# Changes to a nanobody against a molybdopterin synthase sulfur carrier subunit

The starting design is a 125-residue nanobody (VHH) set against the C-terminal tail and a neighbouring surface of the molybdopterin synthase sulfur carrier subunit from Planctomycetota. All structures and effects here are computed, and none has been confirmed by experiment.

Target sequence: MSDVRNIVRVQLFAAARDIAGREVVELEIVRPTEIATLRKQLLEMVPGLQPLANALLWAVNNEYVRDDRVVGPSDAVACFPPVSGG

Starting design: QVQLQESGGGLVQPGGSLRLSCAASGFTVSNTIVGWFRQAPGKEREFVAASLDVGDWTNYADSVKGRFTISTDNAKNTVYLQMNSLNSGDTAVYYCAAAKGVILYYDGPGSYDYWGQGTQVTVSS

A model of the two together, with the target as the first chain:
Amino acid sequence: MSDVRNIVRVQLFAAARDIAGREVVELEIVRPTEIATLRKQLLEMVPGLQPLANALLWAVNNEYVRDDRVVGPSDAVACFPPVSGG
Amino acid sequence: QVQLQESGGGLVQPGGSLRLSCAASGFTVSNTIVGWFRQAPGKEREFVAASLDVGDWTNYADSVKGRFTISTDNAKNTVYLQMNSLNSGDTAVYYCAAAKGVILYYDGPGSYDYWGQGTQVTVSS
């Protein structure tokens, strides 16, 4: 049985949210997982993000992180491209 | 306590170069968006450049692109702005700024929570 406790909720903002058509993407994990792996899972689930792939920034618990940061279900994860206001 | 201190400003002839420094304390520059803004007399503060070291991300205003370069020295917790090919339009007080946490708009001064005191750059004609 897939346990809800093994889900990382990725909050999407800006163009990432618009392309995905939703504010949150839920990614299943079996153990604490690197952002690099979640990036691959996100792009498989939402292929429309591929053109933005190199521009996506990742944040965990309101802190920007590199791809080797490990996260679990209790972490607040966000993903979005940088935005210009004007 | 968060502090930002700019240095490296001064008087330079057109075509010259300067390197500004933004030394930070109370936070780590590597995972923080750091922005450079400038303000000429009688004008609004305008965006110059921003960087995020952990994201390998930089962005420049069109007016400085190709002439200015942001870099980061994590060992010194310092961000630099290398300014080349300076002209009179670059005369201004330059400020570095840092955001508390994740921000939406990198080119808006309102996105930044901490500001340095500014350093004057004057390009003589």

Residues are numbered sequentially along each chain, with no antibody scheme. The binder's CDR3 follows the target's tail, P82 to G85, using L104, Y105, Y106 and D107, while its V102 and I103 form hydrogen bonds involving the backbone with target N62 and Y64. Binder I33 (CDR1), L52 and V54 (CDR2) gather around that same Y64. Nearby, binder N31 hydrogen-bonds to target E63, binder D53 forms a salt bridge with target R66, and binder W57 rests against target P82.

## Y106→H

In the Y106→H mutant, the binder's predicted hold on the target is weaker. Y106 lies along target P82, V83 and S84 and pairs backbone to backbone with V83. Histidine keeps S84 and a hydrogen bond to the V83 backbone, but loses the packing against P82 and V83. Its smaller, more polar ring probably covers these nonpolar residues less well.

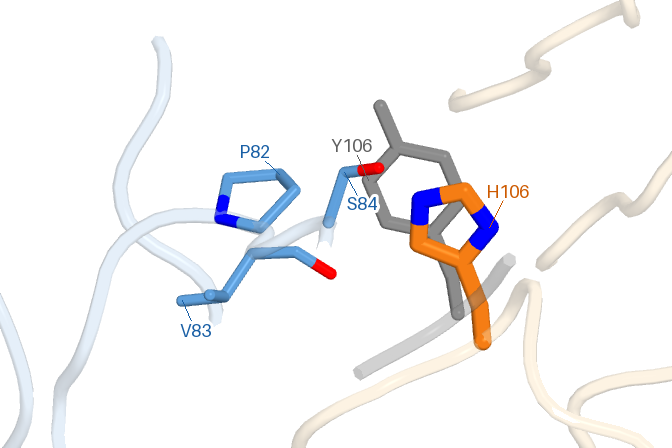
Y106→H beside target P82, V83 and S84, with the old side chain in gray, the new one in orange and target residues in blue. Each close-up shows one of several predicted models, with close polar atoms joined by dashes; some don't hold up in repeat predictions, and the text doesn't count them.

## V54→R

With V54→R in place, predicted binding is weaker than for the best design so far, still the starting design. Arginine keeps valine's contacts with target Y64, V65 and R66, and adds hydrogen bonds and a salt bridge to target E63. However, its positive charge sits near R66, and binder N31 loses its contact with E63. These costs may outweigh the new bonds.

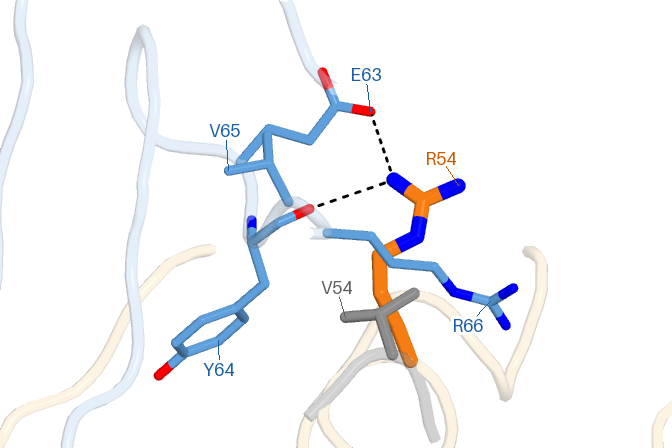
V54→R with target E63, Y64, V65 and R66.

## D107→K

The predicted outcome of D107→K is a large loss of binding. Aspartate hydrogen-bonds to target S84 and the backbone of G85. With lysine, the complex cannot be placed reliably, so there are no new contacts to interpret. A long, positive side chain may be hard to accommodate beside the tail.

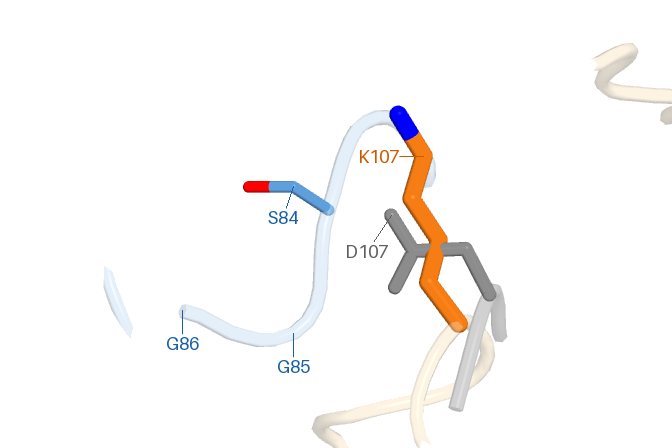
D107→K near target S84, G85 and G86.

## W57→R

The W57→R mutant's affinity is estimated to be lower than that of the best design so far. The binder's tryptophan leans on target P82. Arginine leaves that proline, hydrogen-bonding to the backbone of target N54 and A55 and lying against target A55 and L57. The new contacts apparently do not replace a broad aromatic face against a proline ring.

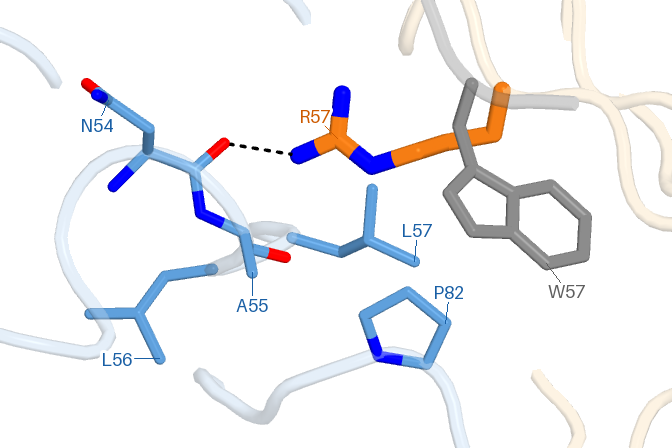
W57→R with target N54, A55, L56, L57 and P82.

## N31→S

Modelling suggests that N31→S has little effect on recognition of the target. The shorter serine gives up asparagine's hydrogen bond to target E63 and only grazes E63 and Y64. That bond seems to contribute little, perhaps because water can serve both partners about as well. N31 stays.

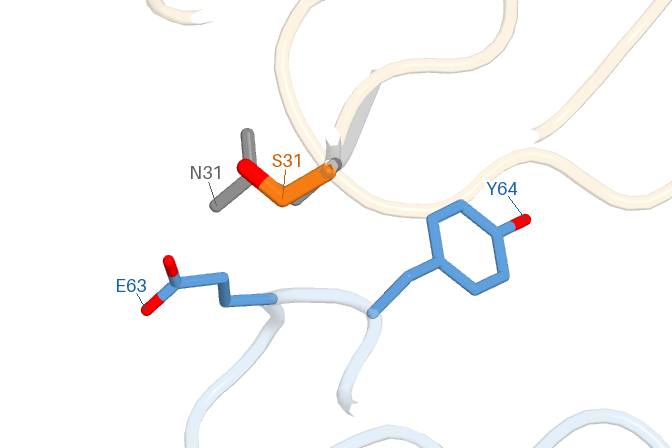
N31→S next to target E63 and Y64.

## G108→P

The change G108→P tightens the binder's predicted hold, and this mutant becomes the best design so far. Neither residue makes lasting contact with the target, though binder W57 now reaches target L57. Proline restricts the backbone far more than glycine does, so it may steady CDR3 in a suitable shape. The contacts alone do not settle the reason.

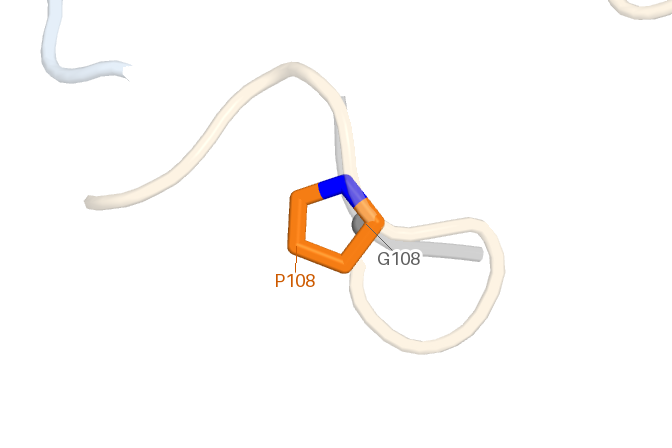
G108→P, with no target residue close enough to be drawn.

## G101→F, I103→V and Y106→F

In the mutant combining G101→F, I103→V and Y106→F, the predicted hold is weaker. G101 brushes target N62 and Y64, whereas F101 finds no stable contact. V103 keeps the backbone hydrogen bond to target Y64, and F106 keeps tyrosine's contacts with the tail. Elsewhere, binder V54 gains a hydrogen bond to target R66, while binder L104 slips off target V83. The loss cannot be assigned to one change, and all are dropped.

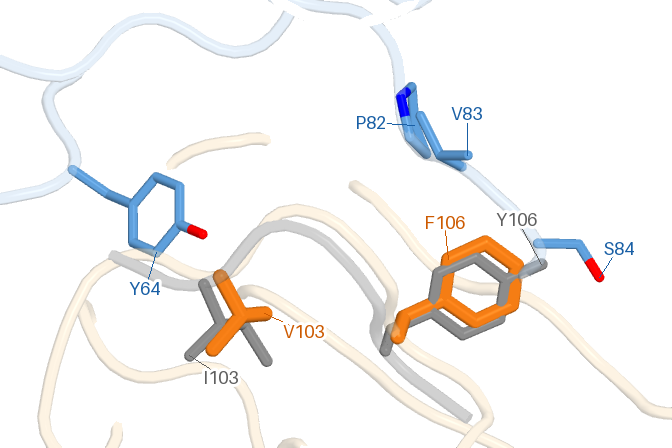
Y106→F and I103→V with target Y64, P82, V83 and S84.

## D107→G

With D107→G in place, predicted binding is stronger than for the best design so far, and glycine is carried forward alongside P108. Aspartate's bonds to target S84 and G85 give way to a backbone-to-backbone hydrogen bond with S84. Binder P108 now meets target G85 and binder V102 reaches target A59, although binder Y105 leaves S84. Considered with the lysine mutant, this suggests that the position benefits from having no side chain, letting the two backbones pair directly.

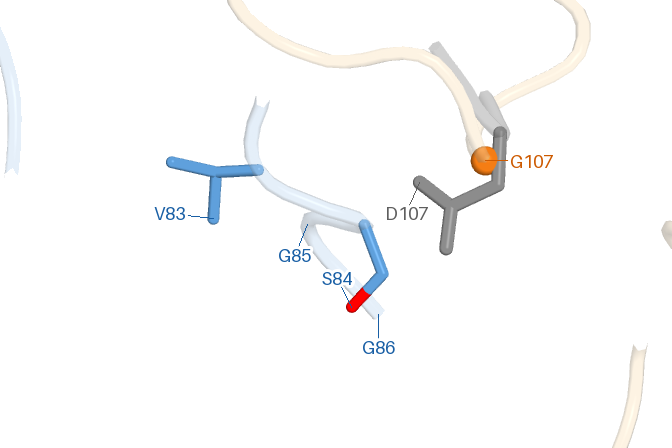
D107→G beside target V83, S84, G85 and G86.

## V54→W

The predicted outcome of V54→W is a loss of binding. Valine nestles against target Y64 and R66, but tryptophan only skims R66, and binder N31 loses its hydrogen bond to target E63. As with arginine, a larger side chain does worse, which suggests that space here is limited.

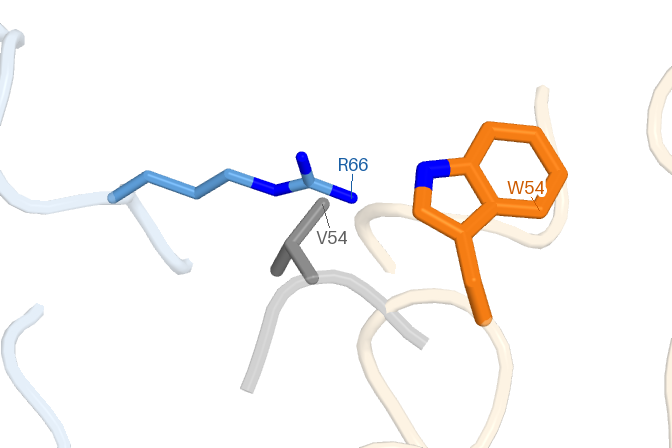
V54→W near target R66, with the old binder laid onto the new pose.

## I33→L, L52→V and G101→T

The affinity of the mutant with I33→L, L52→V and G101→T is estimated to be higher than that of the best design so far, and all three changes are kept. Each retains its partners: L33 lies against target Y64, V52 against target L57 and Y64, and T101 lightly touches target N62 and Y64. A subtly better fit around Y64 is plausible, but the contacts do not explain the gain or show which change provides it.

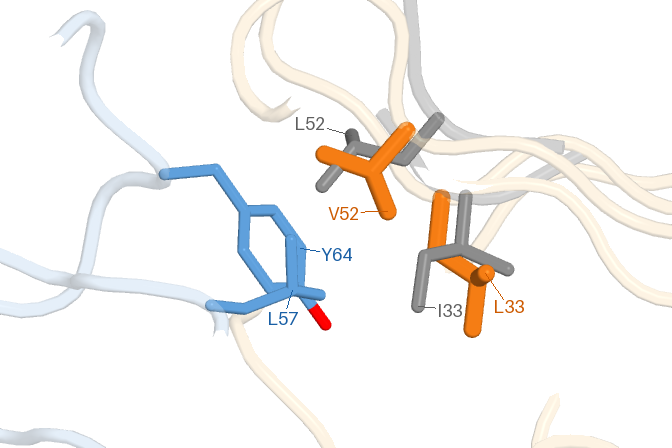
L52→V and I33→L with target L57 and Y64.

## T101→L, I103→L and Y106→I

Modelling suggests that T101→L, I103→L and Y106→I together greatly hinder recognition. L101 only grazes target Y64, and L103 keeps the backbone bond to it. I106 still pairs with the backbone of target V83 but no longer packs against that residue. Binder L104 also leaves V83, Y105 leaves target G85, and G107 loses its bond to target S84. New contacts with target F13, A55 and S84 do not compensate. A loosened grip on the tail is a likely cause, though no single change can be blamed.

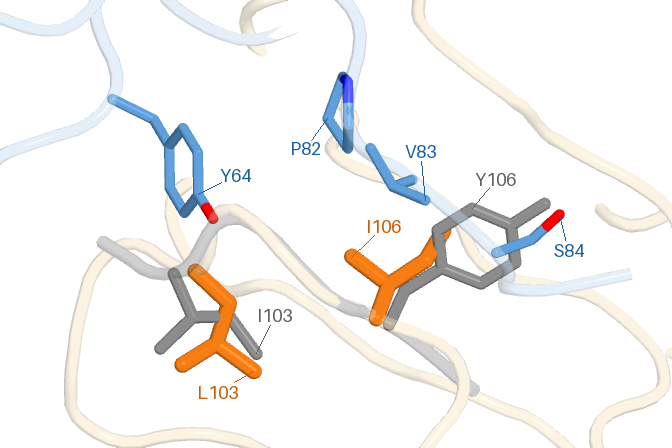
Y106→I and I103→L with target Y64, P82, V83 and S84.

## N31→S, V52→L and G107→D

Together, the changes N31→S, V52→L and G107→D make the predicted hold much looser. S31 hydrogen-bonds to target E63, which N31 by now only brushes, and L52 has the same partners as valine. D107 touches target G85 but lacks glycine's backbone bond to S84. Binder L104 gains target F13 but loses its backbone pairing with V83, while binder L33 and W57 lose target Y64 and L57, respectively. The earlier single changes make aspartate a likelier contributor than serine, but leucine's share is unknown.

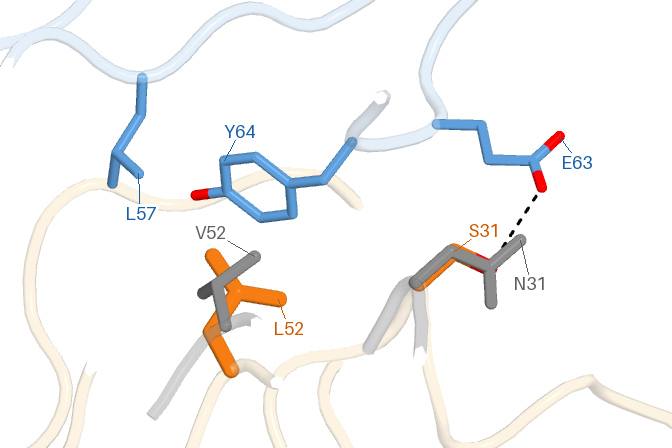
V52→L and N31→S with target L57, E63 and Y64.

## V54→G

In the V54→G mutant, the predicted hold is far weaker. Glycine removes the side chain that sits against target Y64, V65 and R66, and no dependable arrangement of the complex emerges. Since arginine and tryptophan also do worse than valine, the site appears to need filling with something compact and nonpolar.

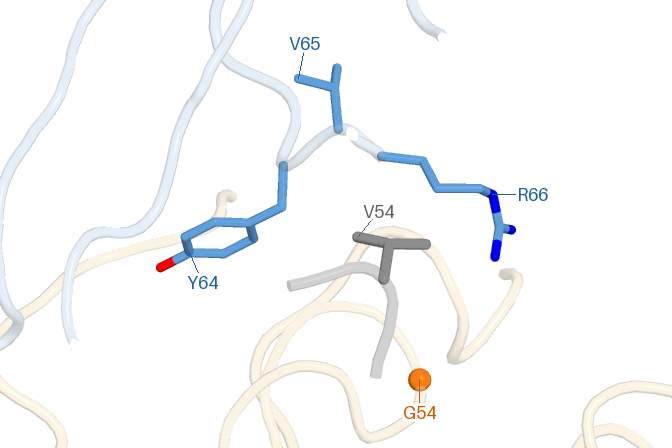
V54→G with target Y64, V65 and R66, the mutant laid onto the earlier design's pose.

## Y105→F

With Y105→F in place, predicted binding is about the same as for the best design so far. Both rings lie against target V83 and G85, so the hydroxyl seems dispensable. Y105 is retained.

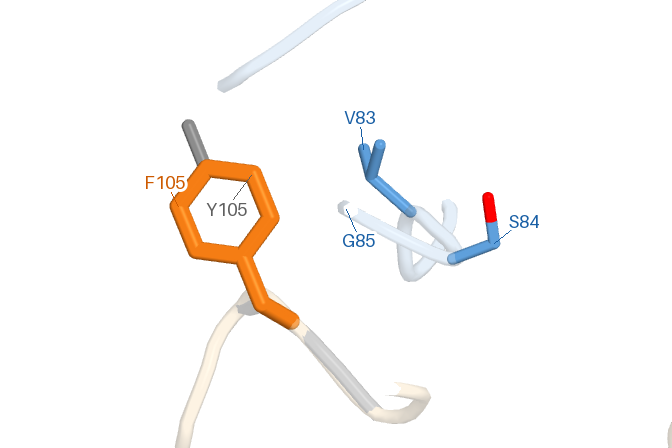
Y105→F beside target V83, S84 and G85.

## T101→E, Y105→N and Y106→L

The predicted outcome of T101→E, Y105→N and Y106→L is a large loss of binding. E101 loses threonine's light contacts, and N105 merely grazes target V83, where tyrosine covers V83 and G85. L106 preserves tyrosine's contacts. Binder F47 and N59 reach target S84, but binder V102 loses target A59 and E63, and binder L104 loses V83. Removing both aromatic rings may weaken the grip on the tail, and the glutamate may be unwelcome near target E63, but these effects are not separated.

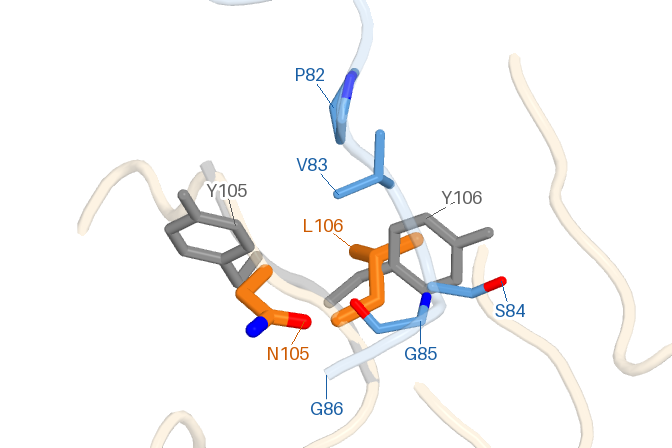
Y106→L and Y105→N along target P82 to G86.

## L33→Q

The L33→Q mutant's affinity is estimated to be far lower than that of the best design so far. Glutamine trades leucine's nonpolar contact with target Y64 for a hydrogen bond to it. That bond probably cannot repay the lost packing and the cost of drawing an amide out of water.

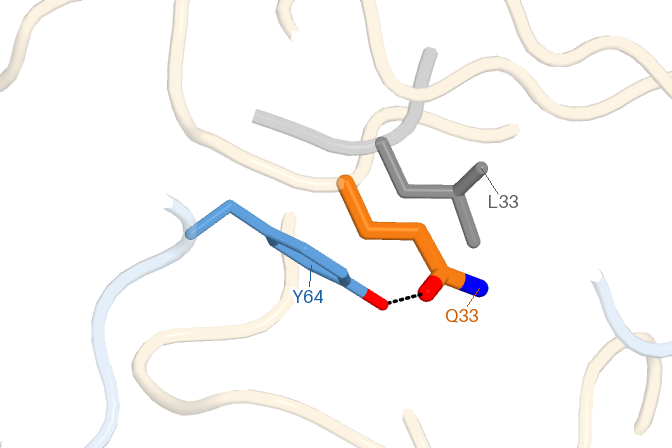
L33→Q next to target Y64.

## The final design and what this target wants

The best design overall carries I33→L, L52→V, G101→T, D107→G and G108→P. Its interface is modelled with confidence, and it is predicted to bind far better than the starting design.

Final design: QVQLQESGGGLVQPGGSLRLSCAASGFTVSNTLVGWFRQAPGKEREFVAASVDVGDWTNYADSVKGRFTISTDNAKNTVYLQMNSLNSGDTAVYYCAAAKTVILYYGPPGSYDYWGQGTQVTVSS

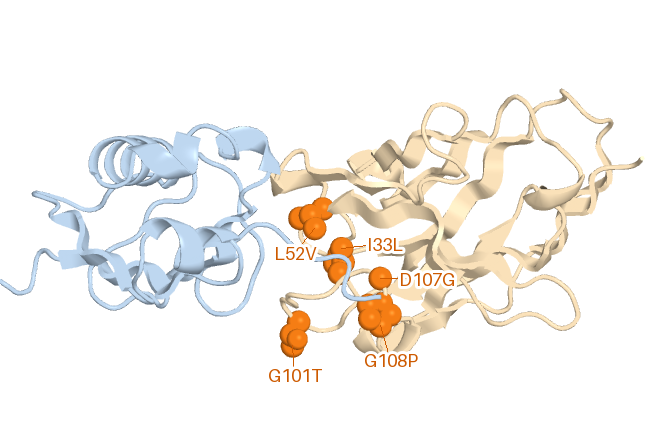
The whole final complex, with the target in pale blue, the binder in pale orange and the side chains that differ from the start as orange spheres.

The predictions favor a nonpolar cluster around target Y64, made of binder L33, V52, V54 and V102, with a backbone hydrogen bond from I103. Position 54 does best with valine among the residues tried, and position 33 with an aliphatic side chain. Binder W57 offers an aromatic face to target A55, L57 and P82.

Along the target's tail, the predictions favor backbone pairing of binder L104 and Y106 with V83, and of binder G107 with S84, followed by proline at 108. Either tyrosine or phenylalanine serves at binder 105, and tyrosine remains the best supported choice at 106. Binder 31 looks tolerant, while 101 and 103 are never changed alone, so their preferences remain uncertain.

The predictions argue against charged side chains at binder 107, against enlarging or emptying position 54, and against trading nonpolar contact for polar bonds at 33, 57 or 106.